Shaping a nanobody against a DUF86 protein

The target is a DUF86 domain-containing protein from Promicromonospora, possibly a single domain of it. Its site is mostly helical, with hydrophobic side chains lying among small and charged residues.

Target sequence: MTGGVAGSTGGDGAADREKVARYLADLARFGEQARRLVSEGHEAYMAQTFDGERSRGFGEHIVLNIATVAERLPEWFKEQHPDIGWPALKGMRNLIAHVYDGVDDELVWRALEKRVPWMVEELLH

Starting nanobody: QVKLEESGGGSVQTGGSLRLTCAASGRTISEFTIGWFRQAPGKEREFVSGIIGWLDYTGYADSVKGRFTISRDNAKNTVDLQMNSLKPEDTAIYYCAAAGAEKLRFKEELFAYWGQGTQVTVSS

Backbone model:
């Protein structure tokens, strides 16, 4: 019996699909984090205060986590969702990780506000 | 990959308007970072305006802010540059360029694909 998820013995497909399901659950969690952060408002996010600094730090963390999941997702899954912009997520990770280049806070905000919720909806529903 | 073709250039008097169009073929333009650059005679090529397709985020050189507007039309697979209140110093060859999907900045050296350019001439 070819089974996939229903527990066929030794199938790579079942393990692979289980891995994807776990990563999608992670994406759902990161999406909710982004939604909550964005709900605090652009002004609060950009504020030159300790609270603003924490918000921006958390925003970068969310994007980095999403980019990590995207790197871990199998190619067959990503090929089914070409409109997501997988290379651009890698670009965001690299941009954020560059200590000496600085992070464009407006770019991170734009990703959290618009792109992340869209991606989560597209991939999970 | 992507092939770019500019159109809409021409001659106009100071204060006039022109609309440049960059048409892409081969790939979907919305995944690229698109930049408009220009080169006047005897000067280095300079950034004018750009859009990061993945984020739909726009940028402008200080010299054109408030006068130029960049926009994208996914259905036509084009990026347009609406140029208003044109000045003689806007006279140049305008180039459309595309950077790979992972390039999220408007630095000229990141742009791998270039159109042939279109001439814009603004007379006094």
């Amino acid at each position: 019996m070819t089974g996939g998820v229903a527990g066929s013995t030794g199938g790579d497909g079942a393990a692979d699909r289980e891995k994807v399901a776990r990563y999608l659950a992670d994406l759902a969690r990161f999406g909710e984090q982004a939604r909550r952060l964005v709900s605090e408002g652009h002004e609060a996010y950009m504020a030159q205060t300790f609270d603003g600094e924490r918000s921006r730090g958390f925003g970068e963390h969310i994007v980095l986590n999403i980019a990590t999941v995207a790197e871990r997702l199998p190619e067959w899954f990503k090929e089914q969702h070409p409109d997501i912009g997988w290379p651009a997520l890698k670009g965001m990770r690299n941009l954020i990780a560059h200590v000496y280049d600085g992070v464009d806070d407006e770019l991170v905000w734009r990703a959290l506000e618009k792109r992340v919720p869209w991606m989560v909806e597209e991939l999970l529903h | 990959q992507v092939k770019l073709e500019e159109s809409g250039g021409g001659s106009v008097q100071t204060g006039g308007s022109l609309r440049l169009t960059c048409a892409a073929s081969g790939r979907t333009i919305s995944e690229f970072t698109i930049g408009w650059f220009r080169q006047a005679p005897g000067k280095e090529r300079e950034f004018v305006s750009g859009i990061i397709g993945w984020l739909d985020y726009t940028g402008y050189a200080d010299s054109v802010k408030g006068r130029f507007t960049i926009s994208r039309d996914n259905a036509k697979n084009t990026v347009d540059l609406q140029m208003n209140s044109l000045k003689p110093e806007d006279t140049a060859i305008y180039y459309c360029a595309a950077a790979g999907a992972e390039k999220l900045r408007f630095k000229e050296e990141l742009f791998a694909y270039w159109g042939q350019g279109t001439q814009v001439t603004v007379s006094s």

Numbering runs sequentially along each chain, with no antibody scheme. All structures and binding outcomes here are predictions, with no measurements behind them.

The nanobody's CDR2 loop, including Trp54 and Leu55, meets the target around Ala88, Met92, Leu107, Arg110 and Arg115. CDR3 reaches the target's Pro87, Gly91, Met92 and Leu95. Each candidate is built from, and compared with, the best design so far, called the template. Replacements always refer to the nanobody.

The first candidate, W54R/L55V/Y57R, is predicted to diminish binding sharply, and has no reliable placement. In the template, Trp54 lies against the target's Ala88, Leu89 and Met92, while Leu55 and Tyr57 share its Leu107. Bringing positive charges to this greasy patch, near the target's Arg110 and Arg115, is plausibly costly, though no single replacement can be blamed.

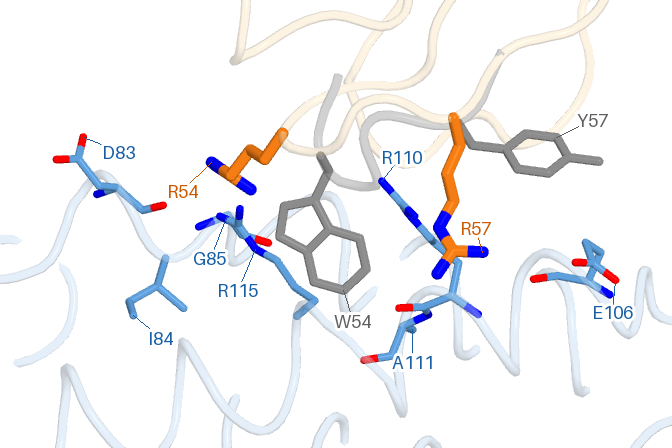
W54R and Y57R overlaid on the template's pose near Ile84, Glu106, Arg110 and Arg115, with old side chains gray, new ones orange and target residues blue. Here and below, any dashes link polar atoms that lie close in one sampled model; the text goes by what most predictions agree on, which may be fewer bonds.

With I52Y, predicted binding is greatly reduced. Ile52 rests on the target's Leu107, and the tyrosine version cannot be placed with confidence. The ring may be too bulky for a spot that accommodates a compact aliphatic side chain.

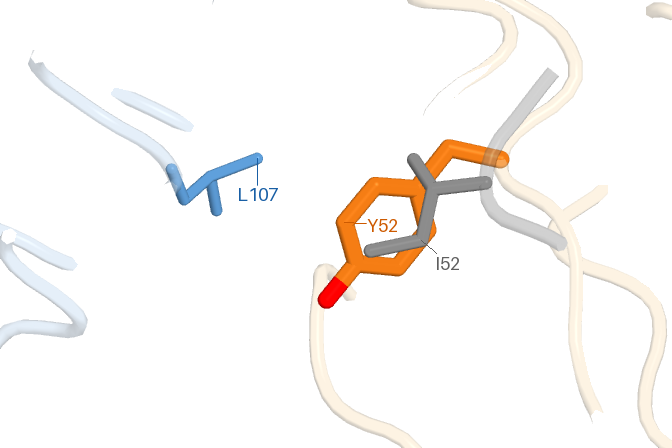
I52Y beside the target's Leu107.

D56Q is expected to reduce affinity severely, leaving the binding mode uncertain. Asp56 takes part in a backbone hydrogen bond with the target's Arg110. Glutamine could in principle do the same, so the contacts do not explain the loss.

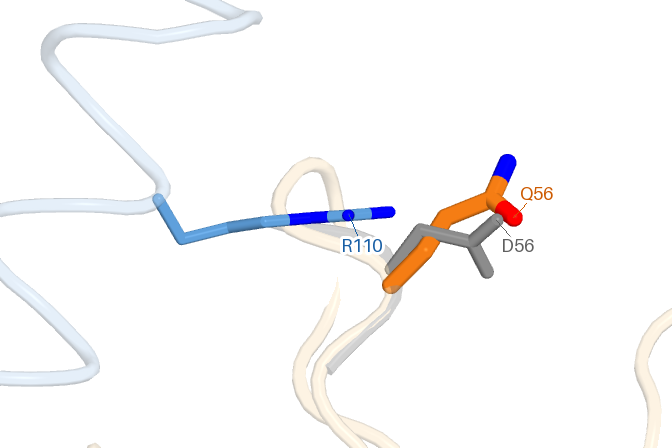
D56Q overlaid on the template's pose by the target's Arg110.

Y57R alone comes out far behind in the prediction, without a dependable pose. Tyr57 covers the target's Glu106 and Leu107. Arginine might seem a good partner for the glutamate, but the ring's flat hydrophobic face apparently matters more.

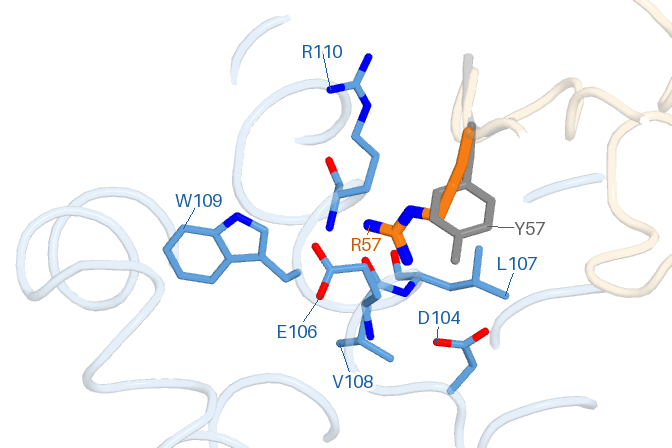
Y57R overlaid on the template's pose near the target's Glu106, Leu107 and Arg110.

A101Q, in CDR3, is predicted to boost binding. Ala101 only grazes the target's Pro87 and Ala88, whereas glutamine settles against Ala88. The longer side chain probably fills space that a methyl group cannot reach. This candidate becomes the template.

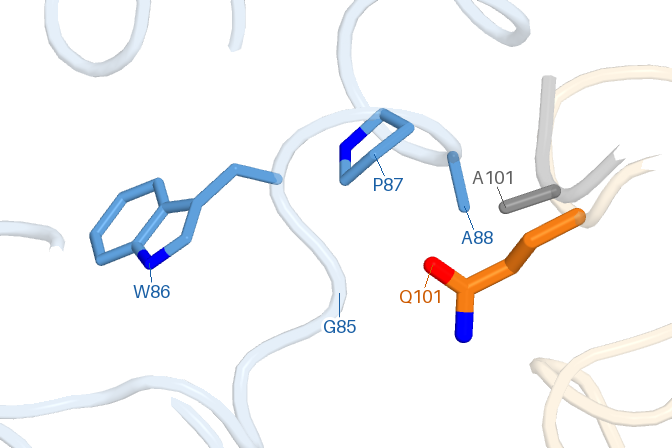
A101Q with the target's Pro87 and Ala88.

L104A is expected to reduce affinity greatly, and no convincing complex emerges. Leu104 sits over the target's Gly91 and Met92. Glycine leaves a shallow hollow on a helix surface, which leucine can fill and alanine is probably too short to reach.

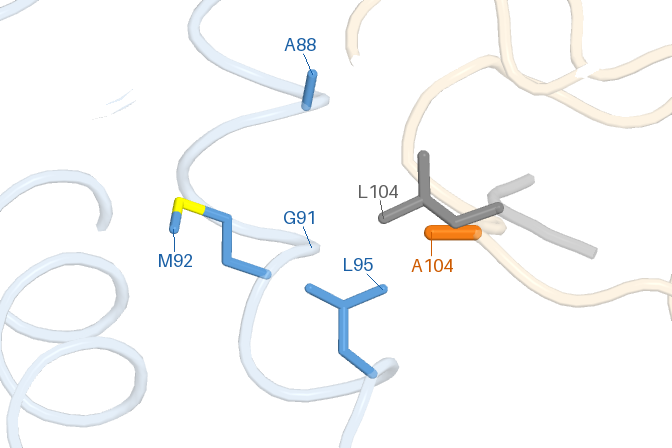
L104A facing the target's Gly91 and Met92.

For L104Q, predicted binding is reduced. Glutamine keeps leucine's contacts with the target's Gly91 and Met92. Its length seems enough to hold the pose, but a polar amide is likely a poorer match for this nonpolar surface.

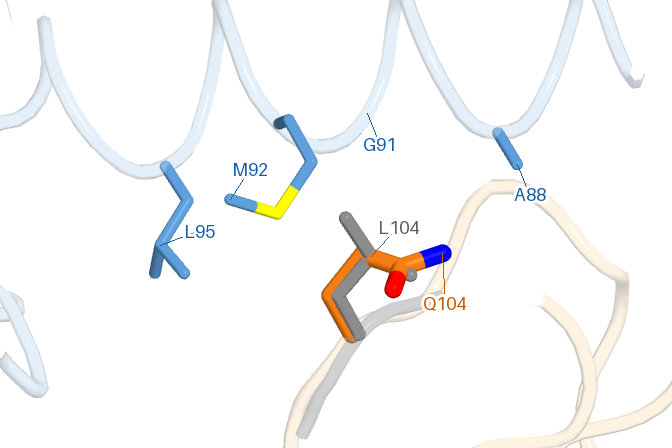
L104Q beside the target's Ala88, Gly91, Met92 and Leu95.

L104G falls far behind in the prediction, with its placement unresolved. No side chain remains to cover the target's Gly91 and Met92, and glycine may also loosen the loop. Leu104 stays.

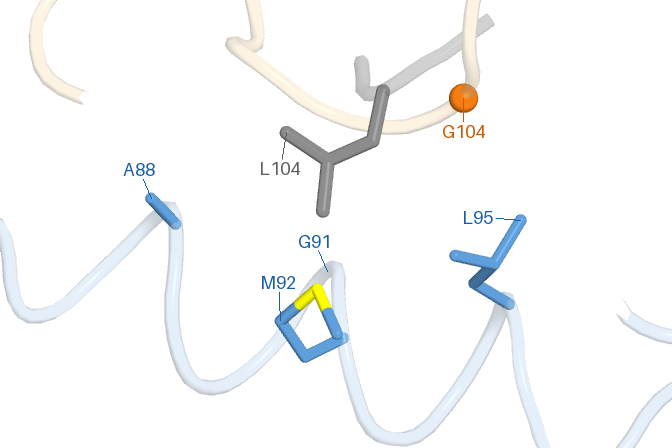
L104G overlaid on the template's pose near the target's Gly91 and Met92.

The candidate L55I/D56W/R105L is predicted to diminish binding. Ile55 still touches the target's Leu107, Arg110 and Ala111 but loses the backbone hydrogen bond to Arg110. Trp56 reaches the target's Lys114, Arg115 and Trp118, where Asp56 only brushed Arg110, and Trp54 gains a hydrogen bond to the Gly85 backbone. Leu105 keeps the target's Leu95 but gives up its Asp101. The added contacts evidently do not offset the costs, which cannot be assigned to one replacement.

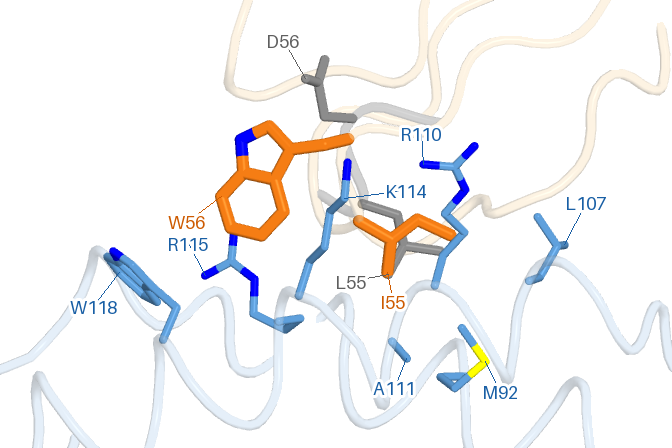
L55I and D56W among the target's Leu107, Arg110, Lys114, Arg115 and Trp118.

I52V/D56S/Y57I is expected to reduce affinity steeply, and yields no trustworthy pose. Ile52 and Tyr57 both lean on the target's Leu107, so shrinking them together may leave it poorly covered. The serine's share in the result is unknown.

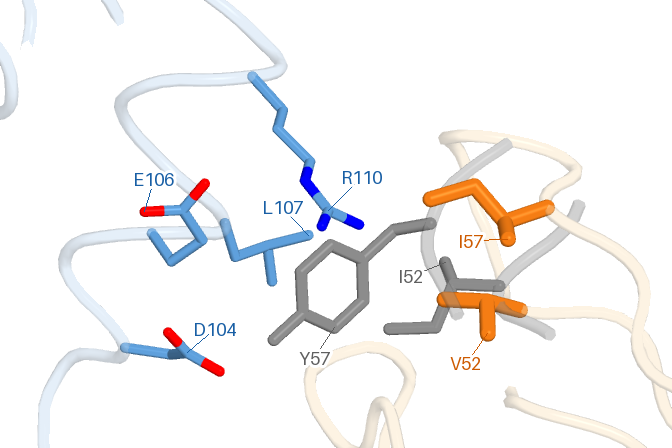
I52V and Y57I near the target's Glu106, Leu107 and Arg110.

S30N/Y57F/R105I comes out ahead in the prediction. Phe57 keeps the target's Glu106 and Leu107 and adds Arg110, suggesting that the tyrosine hydroxyl is dispensable. Ile105 stays on the target's Leu95 while losing Asp101, so the arginine's charge is not essential in this setting. Position 30, in CDR1, makes no lasting contact before or after. Credit cannot be divided, and all three replacements enter the template.

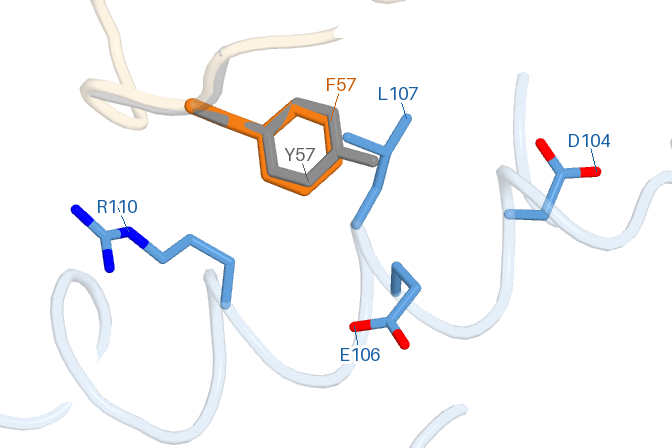
Y57F beside the target's Glu106, Leu107 and Arg110.

With D56W alone, predicted binding is essentially unchanged. Tryptophan keeps the backbone hydrogen bond to the target's Arg110 and spreads across Lys114, Arg115 and Trp118. Trp54 picks up contact and a hydrogen bond with the target's Gly85, while Phe57 slips off Glu106. A larger interface brings no clear benefit here, and the template retains Asp56.

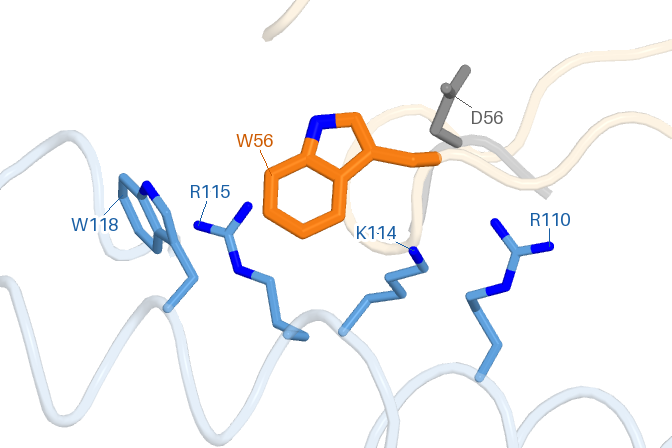
D56W with the target's Arg110, Lys114, Arg115 and Trp118.

L104Y is expected to reduce affinity. Tyrosine retains the target's Gly91 and Met92, extends to Ala88 and Leu95, and hydrogen bonds to the Ala88 backbone. These contacts alone do not account for the decline; perhaps the rigid ring fits the hollow less comfortably than leucine.

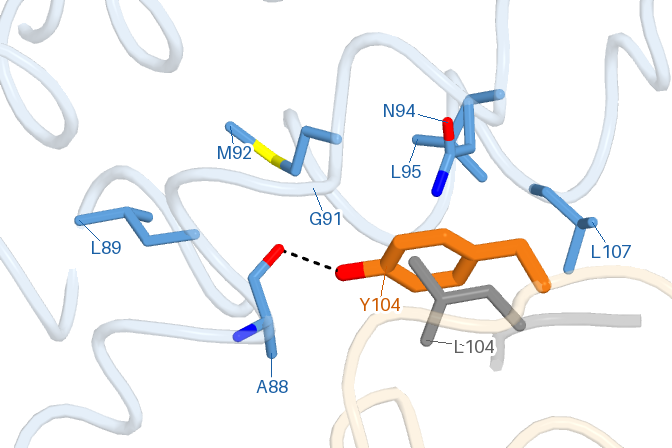
L104Y among the target's Ala88, Gly91, Met92 and Leu95.

Predicted binding is much reduced for D56F/E102D/L104D, whose position on the target is uncertain. The replacements alter the residue beside the target's Arg110, shorten the one on Pro87 and put a charge where leucine covers Gly91 and Met92. The last is a likely culprit, given the other results at 104, but it is not isolated.

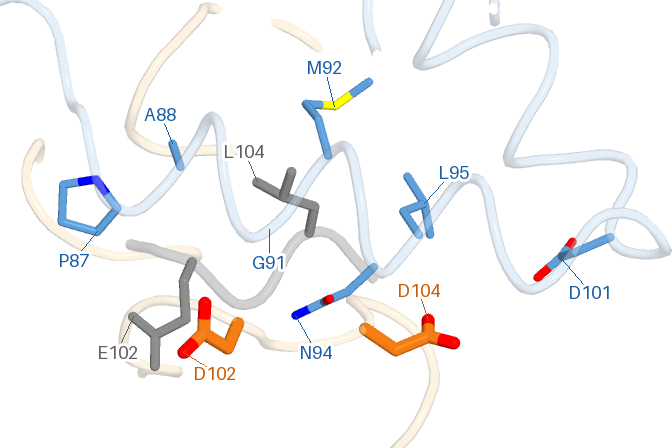
E102D and L104D overlaid on the template's pose near the target's Pro87, Gly91 and Met92.

T58P is expected to enhance affinity. Neither threonine nor proline stays in touch with the target, so direct contacts offer no explanation. Proline restricts the backbone and may steady CDR2 next to Phe57. The template takes on Pro58.

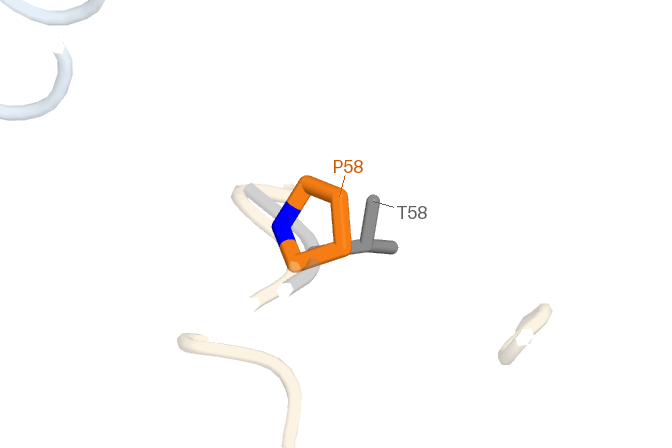
T58P, with no target residue near enough to be drawn.

W54Q/F57Y/E102N is predicted to diminish binding heavily, and no pose is well supported. Trp54 spans the target's Ala88, Leu89, Met92 and Arg115 and hydrogen bonds to the Ile84 backbone, a combination glutamine would struggle to reproduce. Tyrosine at 57 held a pose earlier, so suspicion falls more on position 54, although changing Glu102 beside the target's Pro87 could contribute.

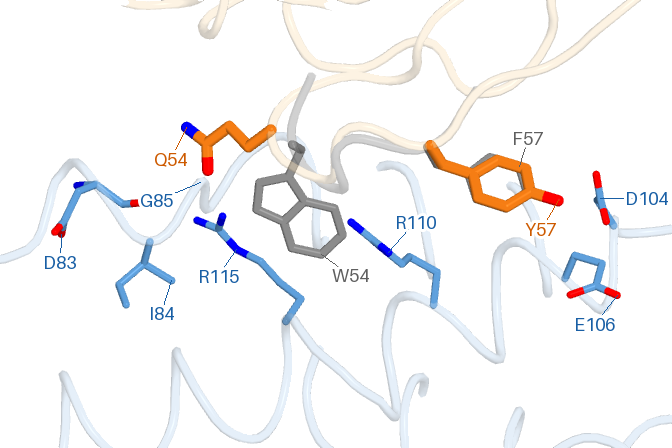
W54Q and F57Y overlaid on the template's pose near the target's Ile84, Glu106, Arg110 and Arg115.

W54Q/F57G/L104F also lands far behind in the prediction, with no credible binding mode. It strips CDR2 of the rings that meet the target's Met92 and Leu107, and enlarges the side chain over Gly91. Any of these could hurt.

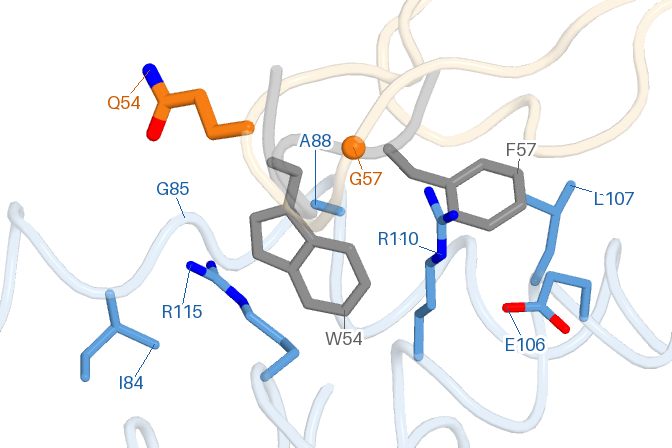
W54Q and F57G near the target's Ile84, Ala88, Leu107 and Arg115.

For L55F, predicted binding is reduced. Phenylalanine keeps the backbone hydrogen bond to the target's Arg110 but no longer nestles against that residue, and reaches toward Ala88 and Met92. Trp54 in turn leaves the target's Leu89 and Met92 for Asp83, Ile84 and Gly85. The larger ring appears to push its neighbor out of a hydrophobic seat, and Leu55 is retained.

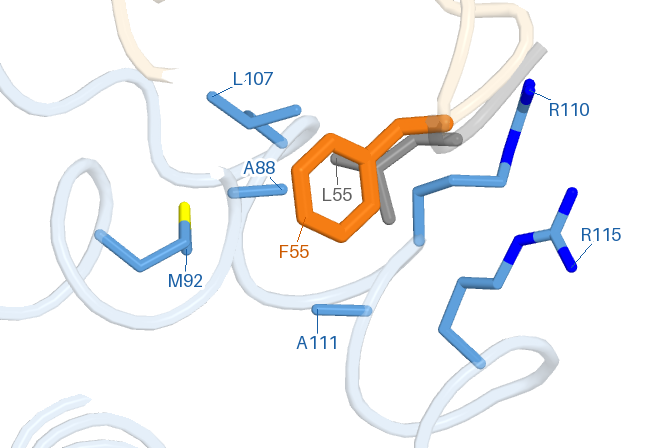
L55F among the target's Ala88, Met92, Leu107, Arg110 and Arg115.

The best design carries S30N/Y57F/T58P/A101Q/R105I. It has a confidently modelled interface and comes out far ahead of the starting nanobody in the prediction.

Final nanobody: QVKLEESGGGSVQTGGSLRLTCAASGRTINEFTIGWFRQAPGKEREFVSGIIGWLDFPGYADSVKGRFTISRDNAKNTVDLQMNSLKPEDTAIYYCAAAGQEKLIFKEELFAYWGQGTQVTVSS

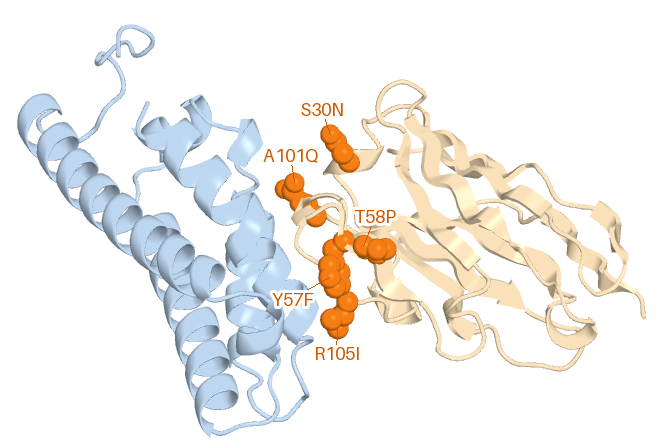
The final complex, with the target pale blue, the nanobody pale orange and side chains that differ from the start shown as orange spheres.

The predictions favor a closely fitted hydrophobic CDR2 on this target. Trp54 covers the target's Ala88, Leu89 and Met92, although it was only ever replaced in combination. Leu55 beside it, a compact Ile52 and an aromatic ring at 57 surround the target's Leu107. Hydrogen bonds to the target's Ile84, Arg110 and Arg115 run through backbone atoms. Position 56 accepts aspartate or tryptophan, and proline is favored at 58.

In CDR3, they favor leucine at 104 over the target's Gly91 and Met92, and glutamine at 101 to reach Ala88. Glu102 remains on the target's Pro87, and isoleucine at 105 is compatible with Leu95. They argue against tyrosine at 52, phenylalanine at 55, glutamine at 56, arginine at 57, and tiny, polar or bulkier side chains at 104. Extra contact is not enough by itself: the modelled site rewards side chains that fit without displacing their neighbors.